# Designing a minibinder for an Arabidopsis Gnk2-homologous domain

A lone tryptophan, on a strand near the start of the chain, marks the binding site on the Gnk2-homologous domain of cysteine-rich repeat secretory protein 55 from Arabidopsis thaliana. A 77-residue minibinder faces this site mainly with its first two helices. Every structure and outcome here comes from computation, not experiment.

Target sequence: DSIWQLCNTNSNISASSQVSKNIDSLLATLVSKTPSKGFKTTTSSSYNNKEKVYGLAQCRGDISNTDCSTCIQDAAKKIREVCQNQSDSRILYDFCFLRYSQENF

Starting binder: QPREARFTAVVKELVRKAKENAPNASPEIFDQLAAVRFDLLRNDPDELDRMTPEEIRDFFIRRARELGYDELVRLVQ

Computed backbone of the complex, before any changes:
Amino acid sequence: DSIWQLCNTNSNISASSQVSKNIDSLLATLVSKTPSKGFKTTTSSSYNNKEKVYGLAQCRGDISNTDCSTCIQDAAKKIREVCQNQSDSRILYDFCFLRYSQENF
Amino acid sequence: QPREARFTAVVKELVRKAKENAPNASPEIFDQLAAVRFDLLRNDPDELDRMTPEEIRDFFIRRARELGYDELVRLVQ
């Protein structure tokens, strides 16, 4: 279970928006790429660099790549369930942290 | 109680306290809280293993102060 979830209500978007689709693409990248080093930042945008989103995922340094992968997968699923309508969102699990935003951070 | 359960319980209490003291706190406060947590897990895992929940809370607050997160420190007390 998550320790903490925060959906920034000053960042509302439609679940069907291009920003929301770019968040989904970004999360897929974080799920696949974070476990190898325990940390990943990435971006996702439309064809012309519009609707850009920034993302970060970080795992504890003292867990296996498999536990990191499981944590990031769970976090990505949960953050979309609870913050579907926000483009600036964070979720903290015991083993990992996940954040995305339209602002570079 | 295992180290992970104690540390997680302390972090949850700090989060609850921050939300209680500042329901409209900037999201940055929560980024700072997560940063302190990961700093401690990366740099001081063996010390955390030896601490009681109360010691972990004090250690967390001390690290937050060292990192310059004064507003976070105020909100979790």

Each round alters the working design, the best binder so far, and is judged against it. Residues belong to the binder unless identified as the target's.

## Round 1

What does L41Q do in helix 2?

Result: It is predicted to be harmless, but brings no gain and is not kept. Glutamine rests against target R60 as leucine does, suggesting that this contact tolerates a polar side chain.

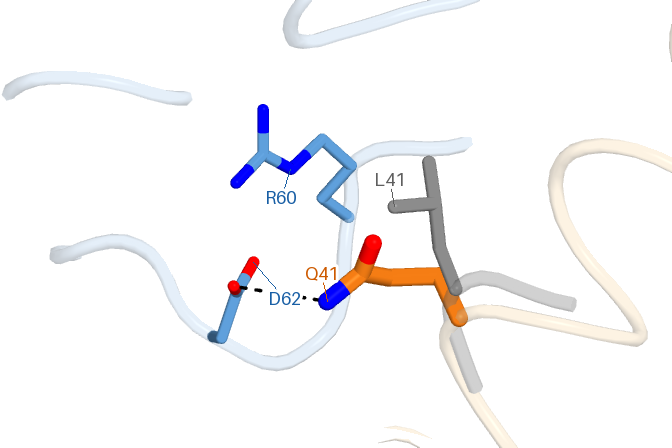
L41Q near target R60 and D62, with the old side chain gray, the new one orange and target residues blue. The close-ups each come from a single predicted structure, whose polar contacts are dashed; the text follows the consensus of the predictions, so the two can differ.

## Round 2

How does D31N, also in helix 2, affect binding?

Result: It is predicted to diminish binding sharply. D31 forms salt bridges with target R90 and R99, which neutral asparagine cannot do. The variant has no reliable placement, and D31 stays.

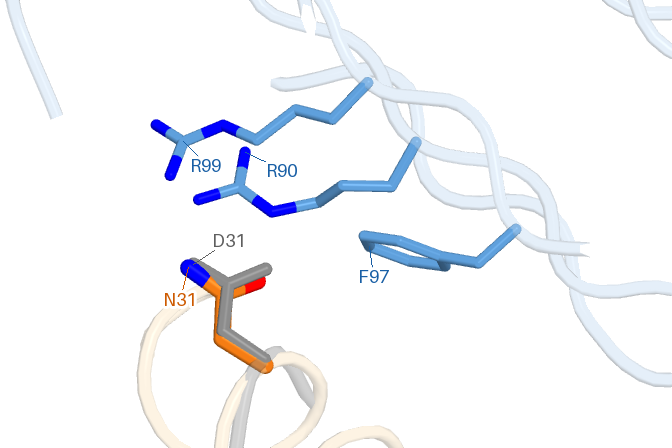
D31N overlaid on the earlier pose, near target R90, F97 and R99.

## Round 3

What happens with D31W?

Result: The complex is predicted to be greatly destabilized, and the replacement is dropped. With no trustworthy pose, we can only infer that a bulky ring cannot replace the charge pairing with the target's arginines.

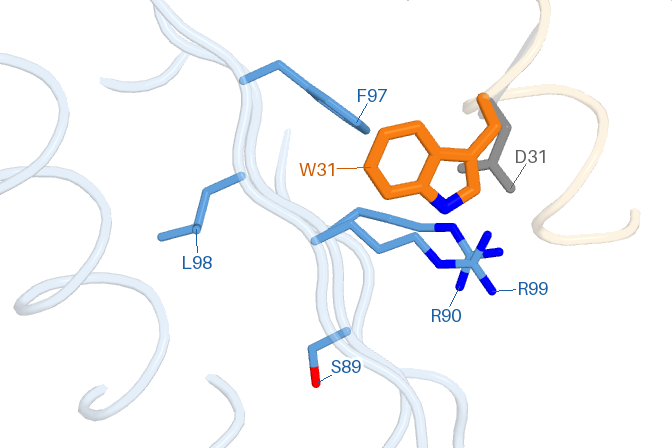
D31W overlaid on the earlier pose, near target R90, F97 and R99.

## Round 4

How does R37Y fare in helix 2?

Result: It is predicted to boost binding and joins the working design. Tyrosine gives up the salt bridge to target D94 and the hydrogen bond to target Y93's backbone. It retains packing against target L92 and D94 and the bond to the latter's backbone, and it reaches target I3. Removing a positive charge near target R60 may also help.

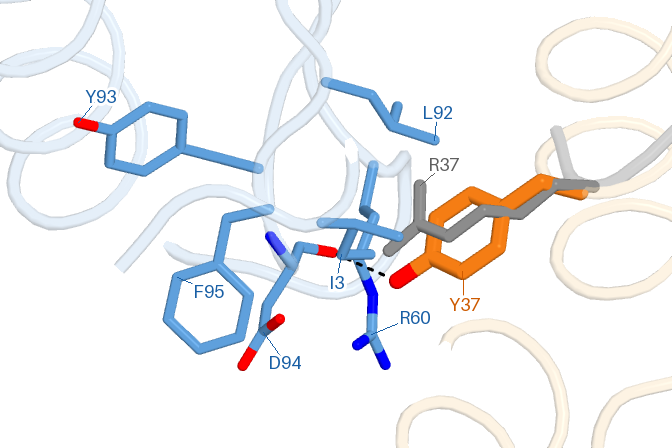
R37Y among target I3, R60, L92, Y93 and D94.

## Round 5

What is the effect of D31E?

Result: It is predicted to be very harmful, so D31 remains. Glutamate preserves the charge, yet no dependable pose emerges. Pairing with target R90 and R99 apparently needs aspartate's shorter reach as well.

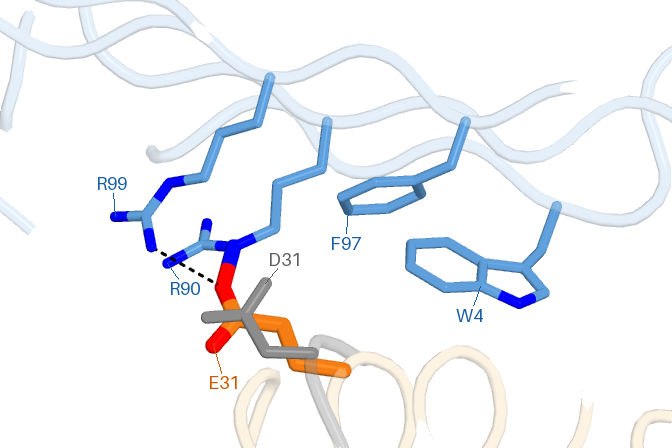
D31E beside target W4, R90, F97 and R99.

## Round 6

What follows from combining R3A, F30H, D31N and F38G?

Result: The set is predicted to destabilize the complex severely and is discarded. Its pose is uncertain. Glycine removes the F38 ring that covers target Q58, R60, L92, C96 and F97, although D31N, damaging alone in round 2, could be explanation enough.

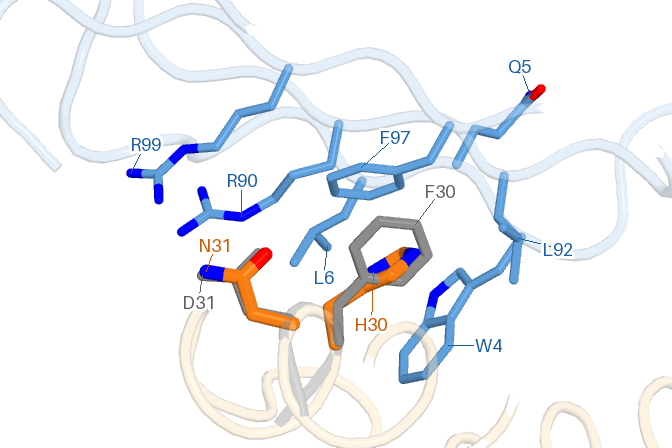
F30H and D31N overlaid on the earlier pose, near target W4, R90, F97 and R99.

## Round 7

How do I29M, L33Q, F38W and L41F act together in helix 2?

Result: Predicted binding diminishes steeply, and none is kept. The binder cannot be placed reliably. Glutamine may be a poor partner for target W4, or tryptophan too large for the space F38 fills, but the effects cannot be separated.

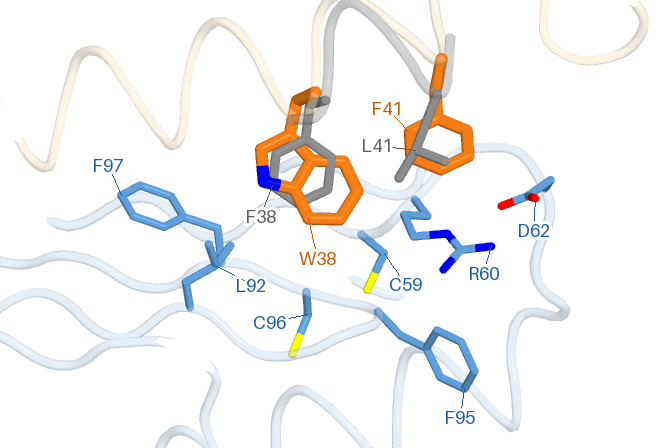
F38W and L41F near target R60, D62, L92 and F97.

## Round 8

What does R3L do in the opening loop?

Result: It is predicted to be harmless, with no benefit, and R3 stays. Neither side chain makes lasting contact with the target in this design, which probably explains the indifference.

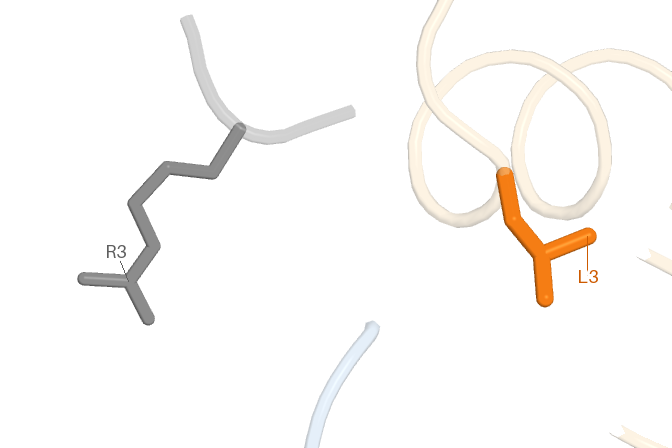
R3L with the old binder overlaid on the new pose and no target residue close enough to draw.

## Round 9

What comes of R3K, K19R, D31L and F38M?

Result: Together they are predicted to be highly harmful and are set aside. No credible pose remains. Leucine cannot form D31's salt bridges to target R90 and R99, a likely cause, though changes against target W4 (K19R) and around target F97 (F38M) may contribute.

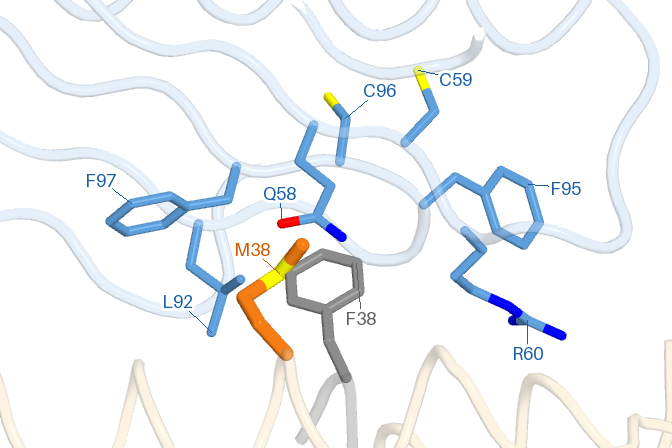
F38M among target Q58, R60, L92, C96 and F97.

## Round 10

How does the binder respond to E4F, P27Y, F30D and A34I?

Result: The complex is predicted to be strongly destabilized, and the working design stands. F4 meets target R60 and Y27 hydrogen-bonds to target T9, but T8 and Y37 lose their packing against target D94. Placing charged D30 against hydrophobic target W4 and L6 may be costly, as may the bulk of I34 beside target F97.

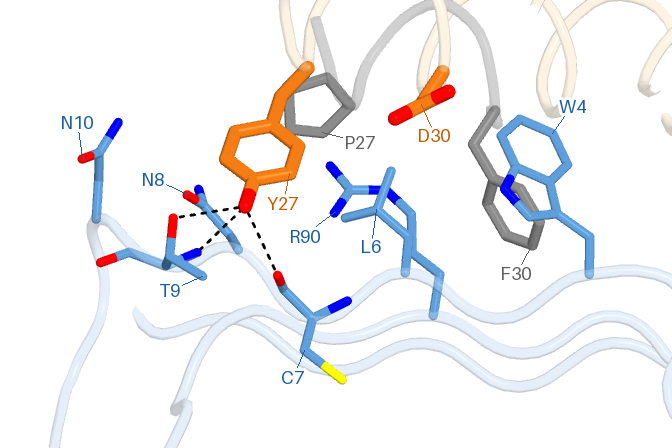
P27Y and F30D near target W4, L6, N8, T9 and R90.

## Round 11

What does F30V do in helix 2?

Result: It is predicted to boost binding greatly and is carried forward. Phenylalanine touches target W4, R90, I91, L92 and F97, whereas valine touches target W4, L6 and R90. Meanwhile A18 and I29 reach target W4, and F38 reaches target C59. The smaller side chain seems to let both helices settle around the tryptophan.

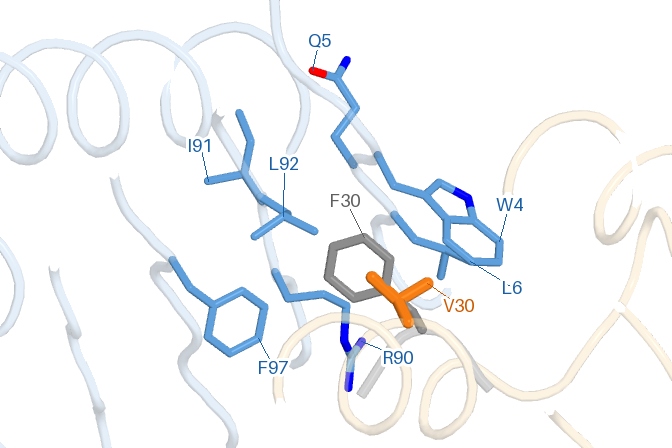
F30V among target W4, L6, R90, L92 and F97.

## Round 12

How does A18V fare in helix 1?

Result: It is predicted to be harmful, so A18 stays. Both residues touch target W4, and the contacts do not explain the loss. Space there may be tight.

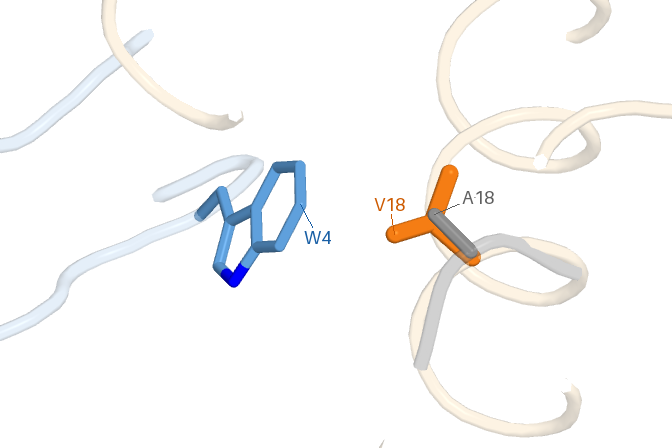
A18V beside target W4.

## Round 13

What changes with L33F in helix 2?

Result: Predicted binding is essentially unchanged, and L33 is retained. The ring keeps target W4 and adds target L92, while V11 replaces K12 against target I3. A wider reach need not bring a gain.

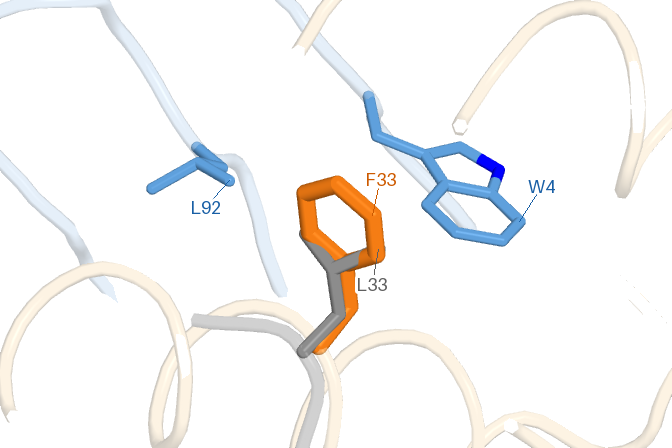
L33F beside target W4 and L92.

## Round 14

What is the joint effect of P27I, V30L, F38I and R42P?

Result: They are predicted to diminish binding greatly and are dropped. L30 touches only target W4, from which A18, K19 and I29 withdraw, and I38 misses target C59 and F95. Proline may also distort helix 2. No single replacement can be blamed.

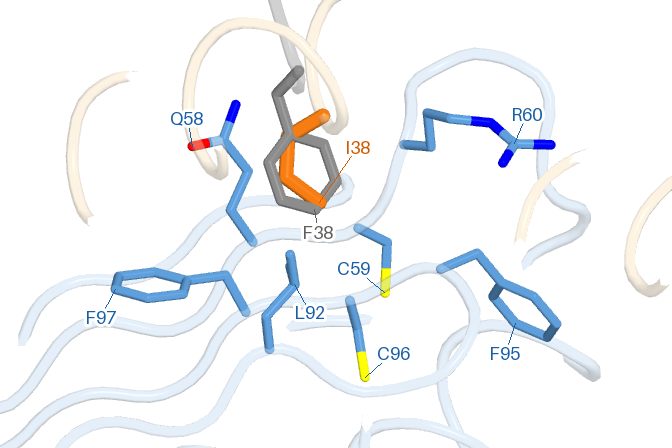
F38I among target Q58, C59, R60, F95 and F97.

## Round 15

What does V15L do in helix 1?

Result: It is predicted to destabilize the complex severely, so V15 remains. Leucine holds target W4 and adds target I3, but A18, I29 and L33 all lose the tryptophan. The longer side chain plausibly props them away.

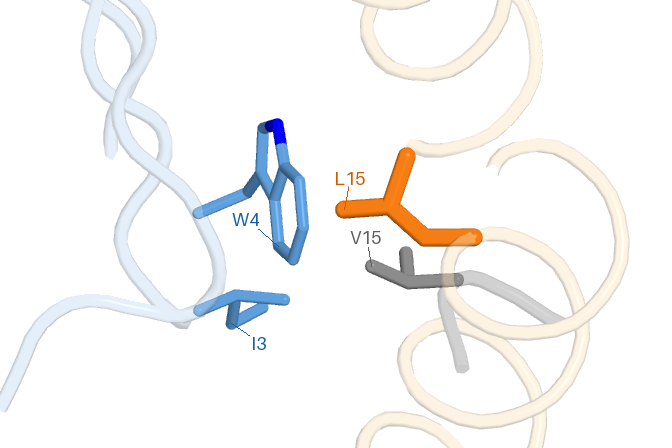
V15L beside target I3 and W4.

## Round 16

How does L41V compare with the working design?

Result: It is predicted to be harmless but no better, and is not adopted. Valine still lies against target R60, again suggesting a tolerant position. Y37 gains packing and a hydrogen bond with that arginine, to no evident advantage.

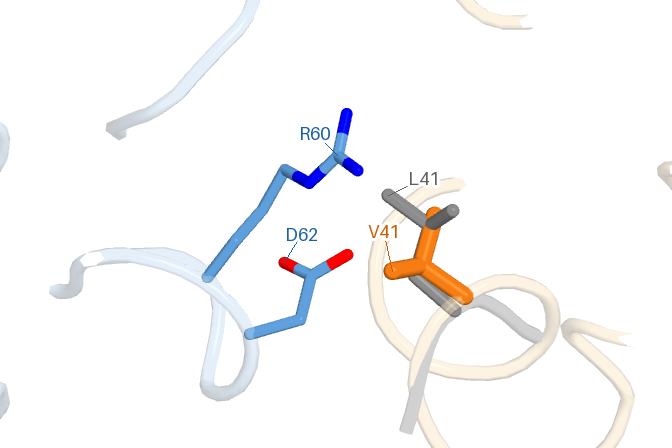
L41V near target R60 and D62.

## Round 17

What happens when A25V, V30F, D39E and L41F are combined?

Result: The group is predicted to diminish binding and is not kept. V25 reaches target W4, F41 adds target D62, and F30 spreads across the strands. However, A18 and I29 lose target W4, mirroring round 11 and making F30 the likeliest cause, though it is not isolated here.

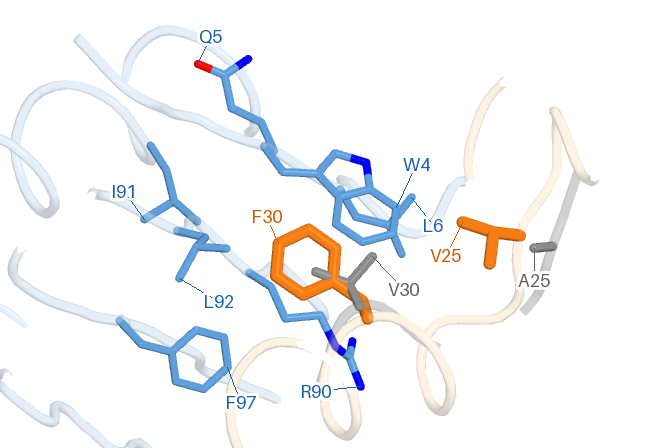
V30F and A25V near target W4, L6, R90 and F97.

## Round 18

What do E4G, A25P, L33M and P45L do together?

Result: They are predicted to be helpful, and all enter the working design. G4 gives up packing against target R60, while the backbone of R3 gains a hydrogen bond to it, perhaps through added loop flexibility. P25, in the loop between the helices, settles against target L6. M33 keeps target W4, and L45 only grazes target R60 and D62. The credit belongs to the group.

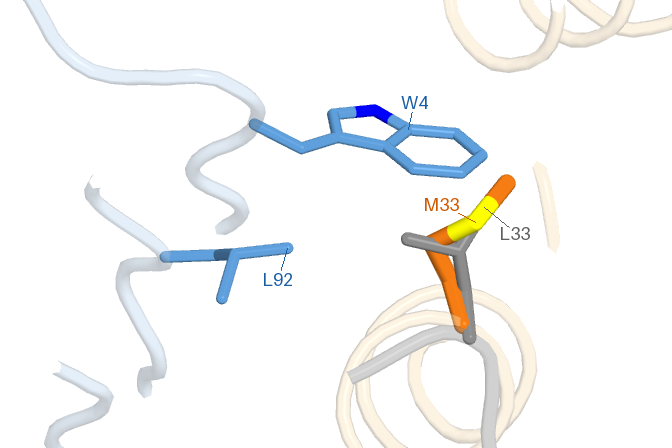
L33M beside target W4 and L92.

## What this target wants

The best design is that of round 18, carrying E4G, A25P, F30V, L33M, R37Y and P45L. It is predicted to bind far better than the start, with a confidently modelled interface.

Final binder: QPRGARFTAVVKELVRKAKENAPNPSPEIVDQMAAVYFDLLRNDLDELDRMTPEEIRDFFIRRARELGYDELVRLVQ

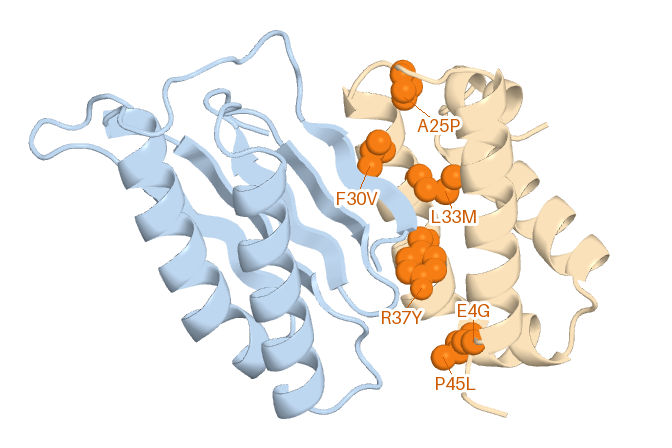
The final complex, with the target pale blue, the binder pale orange and side chains that differ from the start as orange spheres.

The predictions favor a snug, largely hydrophobic enclosure for target W4, built from V15, A18, K19, I29, V30 and M33. Compact side chains suit positions 15, 18 and 30, while position 33 accepts larger nonpolar ones. Nearby, P25 and P27 cover target L6.

Along helix 2, they favor aspartate at 31 to pair with target R90 and R99, and tyrosine over arginine at 37, against target L92 and D94. F38 spans the patch around target C59 and F97 and seems worth keeping, although it is only ever replaced in groups. The side chains at positions 3 and 41 are more forgiving.

The changes to avoid are altering the charge or length of D31 and adding bulk at 15, 18 or 30. A side chain that touches more of the target can still lower predicted binding, apparently by displacing its neighbors.